How can a small protein grip a surface where nonpolar side chains lie among charges and exposed backbone? Covering the nonpolar groups releases water favorably, but any polar group buried with them needs a new partner. This is the problem posed by a largely β-stranded site on glycine cleavage system protein H from Enterobacterales. All structures and outcomes described here are computed predictions, not measurements.

Target sequence: MKTKVMKFTPYFEWVNHYYQAQYRVGITEFAQQTLGEIVYLELPQPGSLVKKDEPCGFVESRKSVVDILAPLSGVIVAENRSLIMNPKQINQSPYEEGWLFTIETDDTQQWNSLLESEPHLENGRGIQND

Starting minibinder, 66 residues: MRFEILNAYRGARYDSYALEDEEGRLFLYVIIRKDGKTRYRFREVDELLIGFNRAAREREPFEVVR

Predicted starting complex, target first:
């Protein structure tokens, strides 16, 4: 649950170093607030290969549909199956029960390249300078 | 011209269209492709979030329409 190192993508995703070479992925508090209530999603299947910065799934809210971009290249080893029946967990607990999937990878260089803090919003654009 | 297309996105897994009718009502239309099947989702909405994918990827503005 805590005592984990959390990093971020420019796409409003968070990444926790979870266990050994496994990293857990979700969307941030800003993302879930901006999107509103999540009503449907598709996650990458366990065993799938994903590539950093490429779409690997999506979420649909009452306001929009947006891509989920892989924050790291690797193999999907788990998806949060509880979200299938209850996607609102993403809204209720984005950093805990609302996790999306776990990636296994040895690419520490990609991990090291992730942002150390959530992107900062300016001028109401939802865009970060970095 | 029953709907104005405010935004269109076409991806591998889904297409989405943000729409407005002649009375100013807003809709989200989503075409989902999975396992060789196509599903359609169409809903009236109170507001639309337009350009969020693009804003995140390209550092462009996104818009809320009400």
């Amino acid at each position: 649950m805590k005592t984990k190192v959390m990093k971020f993508t420019p796409y409003f995703e968070w990444v926790n170093h979870y266990y050994q070479a496994q990293y857990r992925v979700g969307i941030t508090e800003f993302a879930q607030q901006t999107l509103g209530e999540i009503v449907y999603l598709e996650l990458p299947q366990p065993g799938s290969l994903v590539k950093k910065d490429e779409p690997c799934g999506f979420v649909e809210s009452r306001k929009s549909v947006v891509d989920i971009l892989a924050p790291l290249s690797g193999v999907i080893v788990a998806e949060n199956r509880s979200l299938i029946m209850n996607p609102k967990q993403i809204n209720q607990s984005p950093y805990e029960e609302g996790w999306l999937f776990t990636i296994e990878t040895d690419d520490t260089q990609q991990w090291n390249s992730l942002l150390e803090s959530e992107p900062h919003l300016e001028n109401g654009r939802g865009i970060q300078n970095d | 011209m029953r709907f104005e297309i405010l935004n269109a996105y076409r991806g591998a897994r889904y297409d989405s269209y943000a729409l407005e009718d002649e009375e100013g009502r807003l809709f989200l239309y989503v075409i989902i492709r999975k396992d060789g099947k196509t599903r359609y989702r169409f809903r009236e909405v109170d507001e639309l979030l337009i350009g969020f994918n693009r804003a995140a990827r390209e550092r462009e503005p996104f818009e809320v329409v009400r």

The binder lays its strands across target Tyr40, Phe58 and Val65, while its helix meets target Tyr11, Phe12 and Val66. Each trial edits the best design so far and is compared with it.

In the first trial, predicted binding after E4R/A55P remains comparable. Binder position 4 makes no lasting contact as either Glu or Arg, and Pro55 only grazes target Pro10, where Ala55 had no steady partner. Both positions seem peripheral, and the starting design is kept.

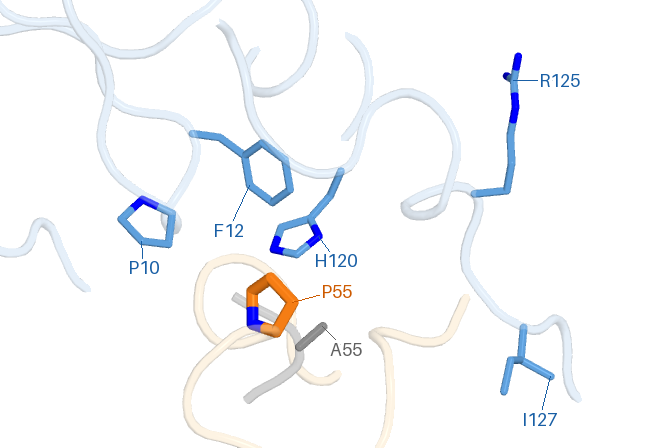
A55P is shown with the old side chain in gray, the new one in orange, and target residues including Pro10 and Phe12 in blue. Each close-up shows one of several predicted models, with close polar atoms joined by dashes; the text follows the consensus of the predictions, so the two can differ.

For L49E/F52N, the predicted change in binding is a large decrease. Binder Leu49 originally rests against target Thr34, Leu35, Lys63 and Ser64, and binder Phe52 against target Phe12, Thr34 and Val66. The variant cannot be placed reliably on the target. Polar side chains probably suit this partly nonpolar patch poorly, though either edit could be responsible.

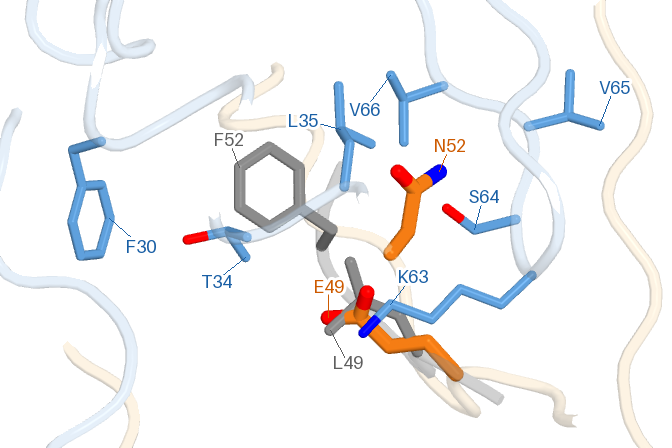
L49E/F52N is shown with target Thr34, Leu35, Lys63, Ser64 and Val66.

The R13N/R57D variant is expected to show much weaker binding than the best design so far. Binder Arg13 hydrogen-bonds to the backbone of target Pro55 and lies along Cys56, Gly57 and Phe58; the shorter Asn reaches only Phe58. Binder Asp57 also loses the contact that Arg made with target Tyr11. Lost reach at either position may explain the result.

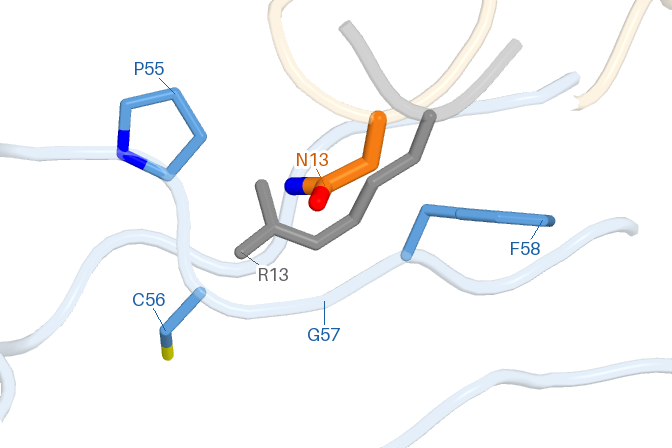
R13N is shown with target Pro55, Cys56, Gly57 and Phe58.

As far as modelled binding goes, V30K/E47Y is strongly detrimental. Binder Val30 had touched target Val65, and binder Glu47 had formed a salt bridge with target Lys63. No dependable bound structure emerges for the variant, plausibly because one edit puts a charge into a nonpolar contact while the other removes half of an ion pair.

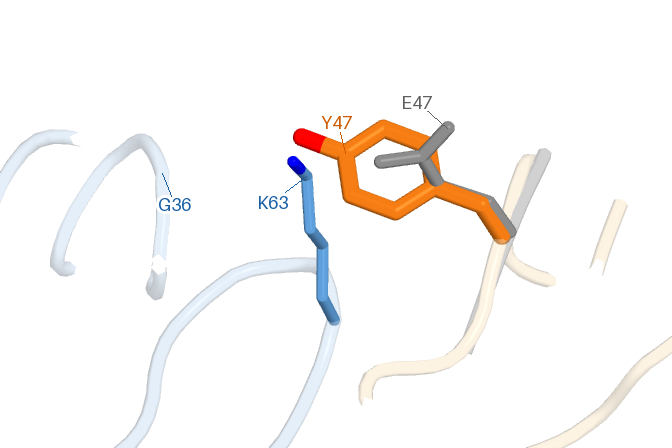
E47Y, laid onto the earlier design's pose, is shown with target Gly36 and Lys63.

The L49I/R57L variant is predicted to bind about as well as the best design so far. Binder Ile49 gives up packing against target Thr34 and Leu35 but keeps its backbone hydrogen bonds to target Lys63 and Ser64. Binder Phe52 now reaches target Leu35, perhaps compensating, and Leu57 meets target Tyr11 as Arg did. Neither edit is carried forward.

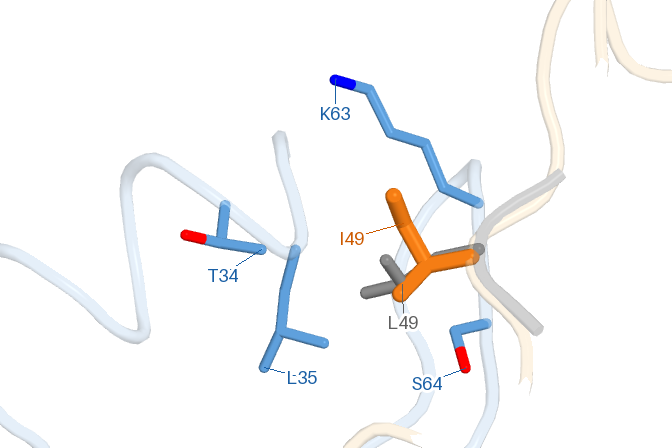
L49I is shown with target Thr34, Leu35, Lys63 and Ser64.

By prediction, A55Q/A56F leaves the binder holding the target about as tightly. Binder position 55 still has no steady partner. Ala56 had nestled against target Tyr11 and Phe12, whereas Phe56 merely brushes target Pro10 and Phe12. The extra bulk apparently adds no useful packing, and the starting design stays.

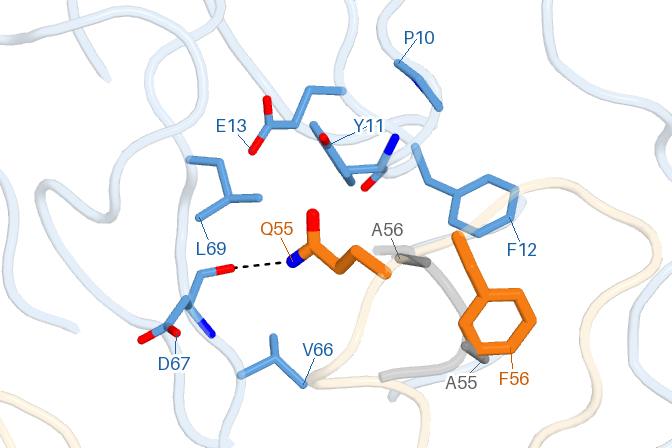
A55Q/A56F is shown with target Pro10, Tyr11, Phe12 and Val66.

Computed binding after V45T/F52Y improves. Binder Val45 only skimmed target Arg62, but Thr, similar in shape and bearing a hydroxyl, hydrogen-bonds to that residue's backbone. Binder Tyr52 keeps the ring's contacts and adds target Leu35, although Phe also reached it in trials that brought no gain. Elsewhere, binder Arg57 trades target Tyr11 for a salt bridge with target Asp67. The contributions cannot be separated, and both edits are carried forward.

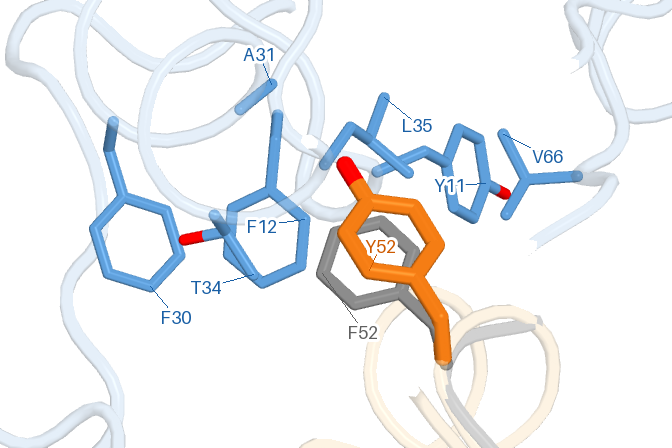
F52Y is shown with target Phe12, Thr34, Leu35 and Val66.

For Y52N/E63L, the computed change in binding is a steep fall. Of the target residues under the binder's Tyr52 ring, Asn retains only Val66, and the binder shifts position. Binder Glu63 had just a glancing contact with target Arg125, which Leu lacks. Both variants with Asn52 fare badly, suggesting that this patch needs a broad side chain, though neither isolates the edit.

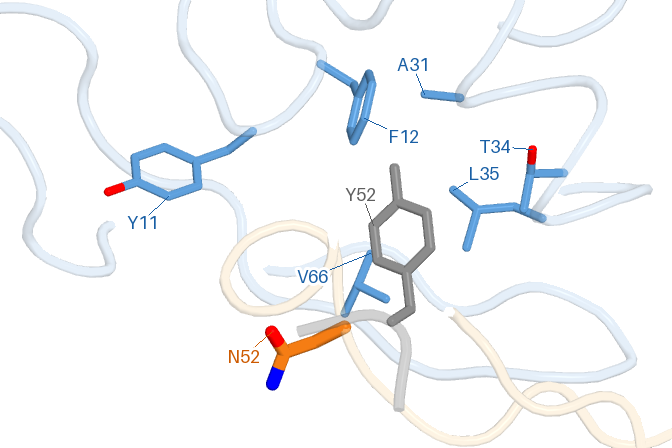
Y52N is shown with target Phe12, Thr34, Leu35 and Val66.

The Y9N/V30A variant is expected to show far weaker binding than the best design so far. Binder Tyr9 had leaned on target Asp67 and hydrogen-bonded to it, while binder Val30 met target Val65. The shorter replacements may fall short of these partners, but the variant's placement is too uncertain to tell.

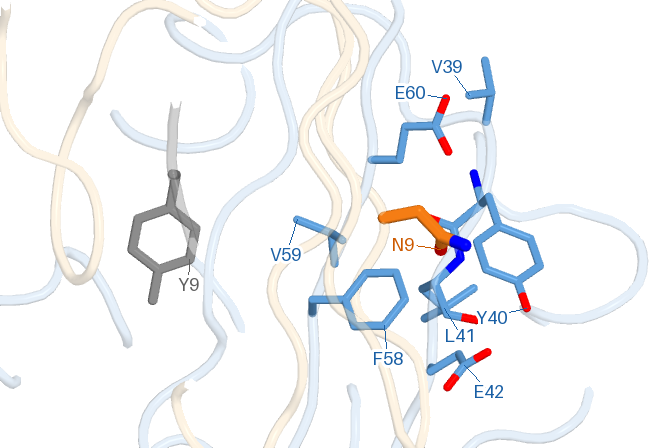
Y9N, laid onto the earlier design's pose, is shown with target Tyr40, Glu42, Phe58 and Glu60.

For predicted binding, R13S/L49Y is highly detrimental. Binder Ser13 loses the whole target stretch from Pro55 to Phe58. Binder Tyr49 preserves the backbone hydrogen bonds but no longer touches target Leu35. The binder also shifts, parting its Val30 from target Val65, so the damage seems to extend beyond the edited positions.

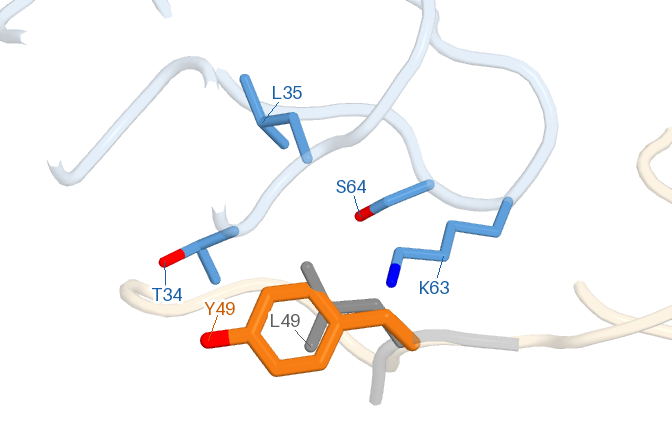
L49Y is shown with target Thr34, Leu35, Lys63 and Ser64.

The A56K/R59Q variant is predicted to bind more tightly than the best design so far. Binder Lys56 keeps Ala's contacts with target Tyr11 and Phe12, adds Val66, and hydrogen-bonds to the backbone of target Asp67. A hydrocarbon stem ending in a hydrogen-bond donor plausibly suits this mixed surface. Binder Gln59 lightly touches target Pro10, Tyr11 and Gly126, where Arg had no stable contact, and may also contribute. Both edits are carried forward, joining V45T/F52Y.

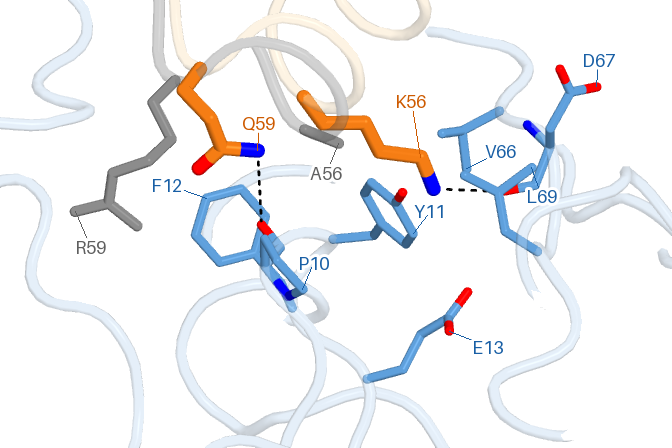
A56K/R59Q is shown with target Tyr11, Phe12, Val66 and Asp67.

As modelled, R13Q/F62R leaves the binder holding the target much less tightly. Binder Gln13 keeps target Phe58 and finds backbone hydrogen bonds at Cys56 and Gly57, but loses the one to Pro55. Binder Arg62 gives up the packing of Phe against target Thr34 and Gln128, and the binder moves. The new hydrogen bonds apparently do not repay these losses.

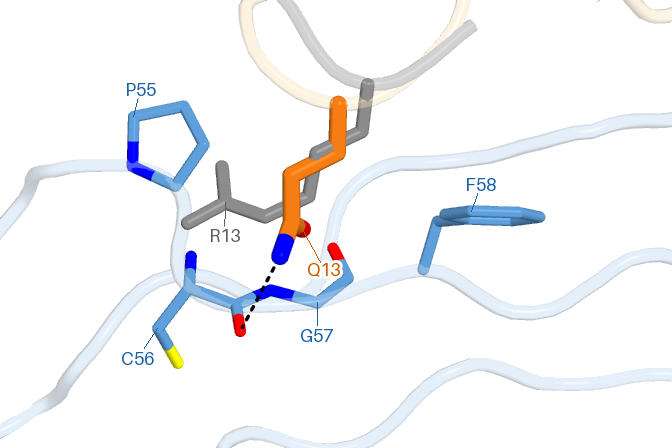
R13Q is shown with target Pro55, Cys56, Gly57 and Phe58.

Predicted binding after Y14R/Q59R deteriorates. Like Tyr, binder Arg14 lies against target Phe58 and Val65, and it forms a salt bridge with target Asp67 and a hydrogen bond to the Val65 backbone. However, binder Leu28 and Val30 both lose target Val65, and Arg59 lacks the faint contacts of Gln. Poorer nonpolar coverage may outweigh the new ion pair.

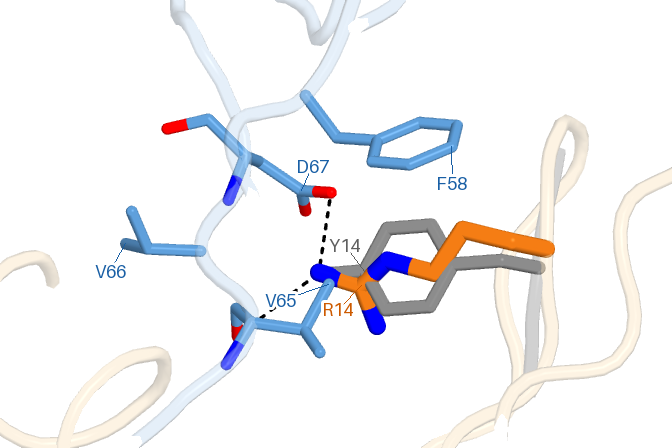
Y14R is shown with target Phe58, Val65, Val66 and Asp67.

For Y9S/V64E, the expected change in binding is a large decrease. Ser keeps a hydroxyl at binder position 9 but no longer contacts target Asp67, probably for want of length. Binder Glu64 loses the slight contact of Val with target Asp130, and the binder settles differently, drawing its Ile32 and Arg41 off target Tyr40.

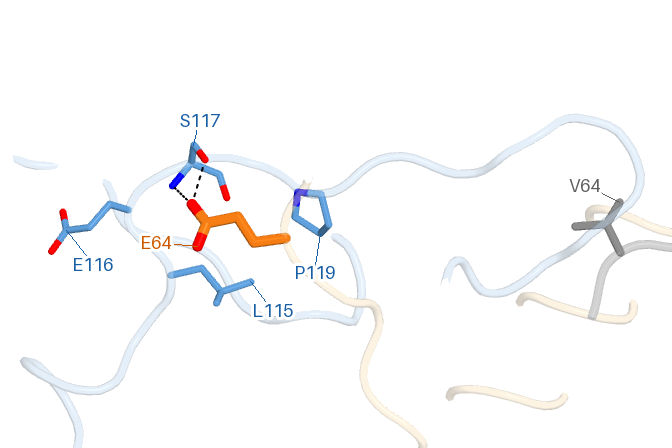
V64E, with the old binder laid onto the new pose, is shown with target Leu115, Glu116, Ser117 and Pro119.

The Y9N/L49S variant is predicted to show much weaker binding than the best design so far. Binder Asn9 loses target Asp67 and only grazes Val65. Binder Ser49 keeps its backbone pairing with target Lys63 but sheds all the packing that Leu supplied. Either loss could matter, and a new hydrogen bond from binder Asn53 to target Asp67 does not rescue the design.

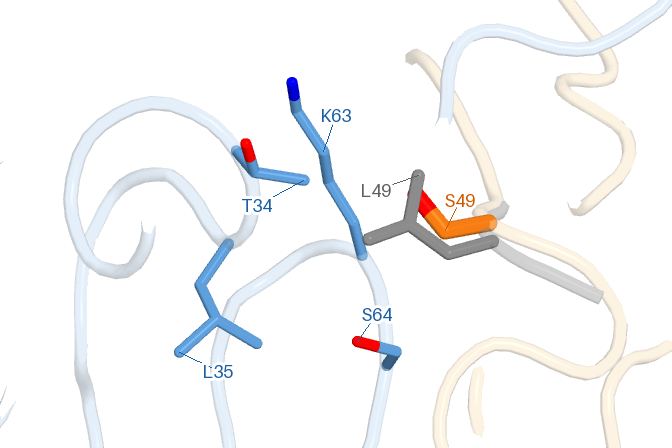
L49S is shown with target Thr34, Leu35, Lys63 and Ser64.

As far as computed binding goes, R39I/P61S is severely detrimental. Binder Arg39 had both lain against target Tyr40 and hydrogen-bonded to it, while binder Pro61 rested on target Gln128. Neither replacement holds a contact, and the binder shifts. Ile lacks the reach and donor groups of Arg, and removing Pro may also loosen the loop.

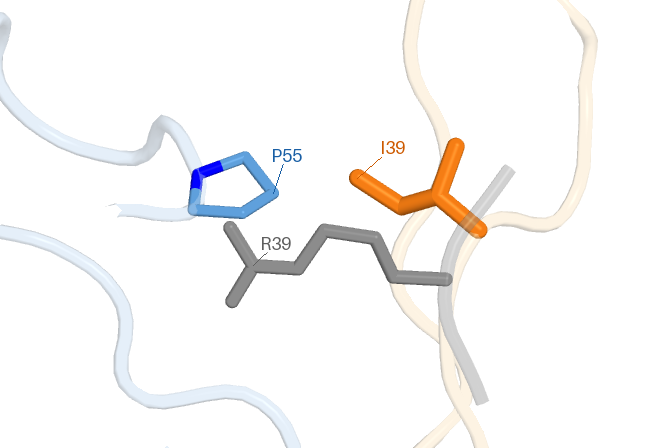
R39I, with the old binder laid onto the new pose, is shown with target Pro55.

The L28I/R57Y variant is expected to bind less tightly than the best design so far. Binder Ile28 keeps target Ser64 but exchanges Val65 for Lys63. Binder Tyr57 retains the contact with target Leu69 that Arg now makes, and adds packing and a hydrogen bond at target Asp67. Uncovering Val65 may be the cost, but the contacts do not clearly explain the decline.

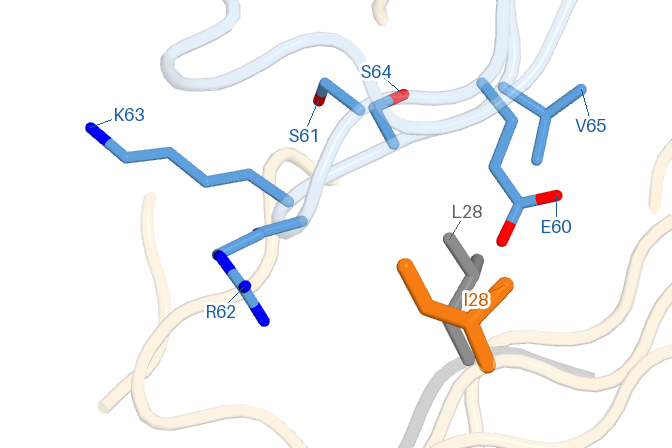
L28I is shown with target Lys63, Ser64 and Val65.

By prediction, R13E/Y14H leaves the binder holding the target far less tightly. Binder His14 reproduces the contacts of Tyr with target Phe58, Val65 and Asp67, whereas binder Glu13 loses every contact that Arg made. A carboxylate cannot donate a hydrogen bond to the carbonyl of target Pro55, so R13E is the likelier cause, although it is not tested alone.

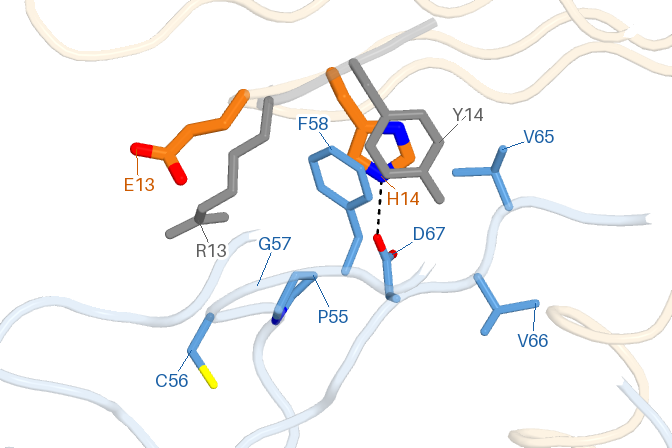
R13E/Y14H is shown with target Pro55, Phe58, Val65 and Asp67.

The best design overall carries V45T/F52Y/A56K/R59Q. It is predicted to bind better than the starting design, and its interface is modelled with confidence.

Final sequence: MRFEILNAYRGARYDSYALEDEEGRLFLYVIIRKDGKTRYRFRETDELLIGYNRAKREQEPFEVVR

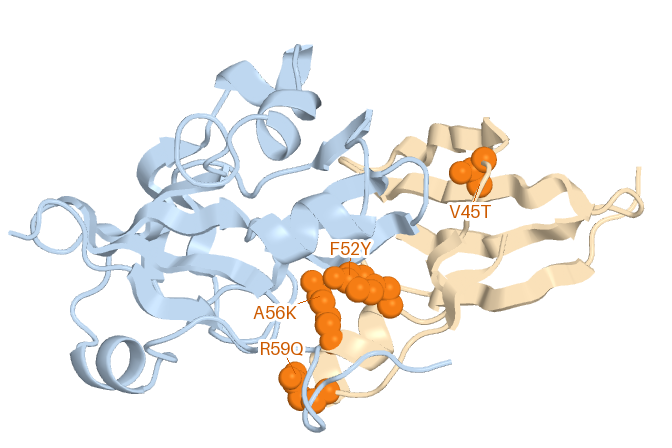
The whole final complex is shown with the target in pale blue, the binder in pale orange, and the V45T/F52Y/A56K/R59Q side chains as orange spheres.

The predictions favor a binder that covers this target's nonpolar patches and supplies partners for the polar groups around them. Binder Tyr14, Leu28, Val30 and Ile32 together cover target Phe58 and Val65. Around target Thr34, Leu35 and Val66, the binder does best with Leu or Ile at 49 and an aromatic ring at 52. Long donors reach the polar groups: binder Arg13 to the target's Pro55 backbone, Tyr9 to target Asp67, and Arg39 to target Tyr40. Binder Arg41 and Arg43 pair with target Glu60, and binder Glu47 with target Lys63. Both gains include a new hydrogen bond to target backbone, from binder Thr45 and Lys56, with most existing packing preserved.

Because the edits come in pairs, these single-position preferences remain inferences. The predictions disfavor shortening binder residues 9, 13 or 39, putting small polar or acidic groups in place of the nonpolar bulk at 49 and 52, and uncovering target Val65, even in exchange for an extra hydrogen bond or salt bridge.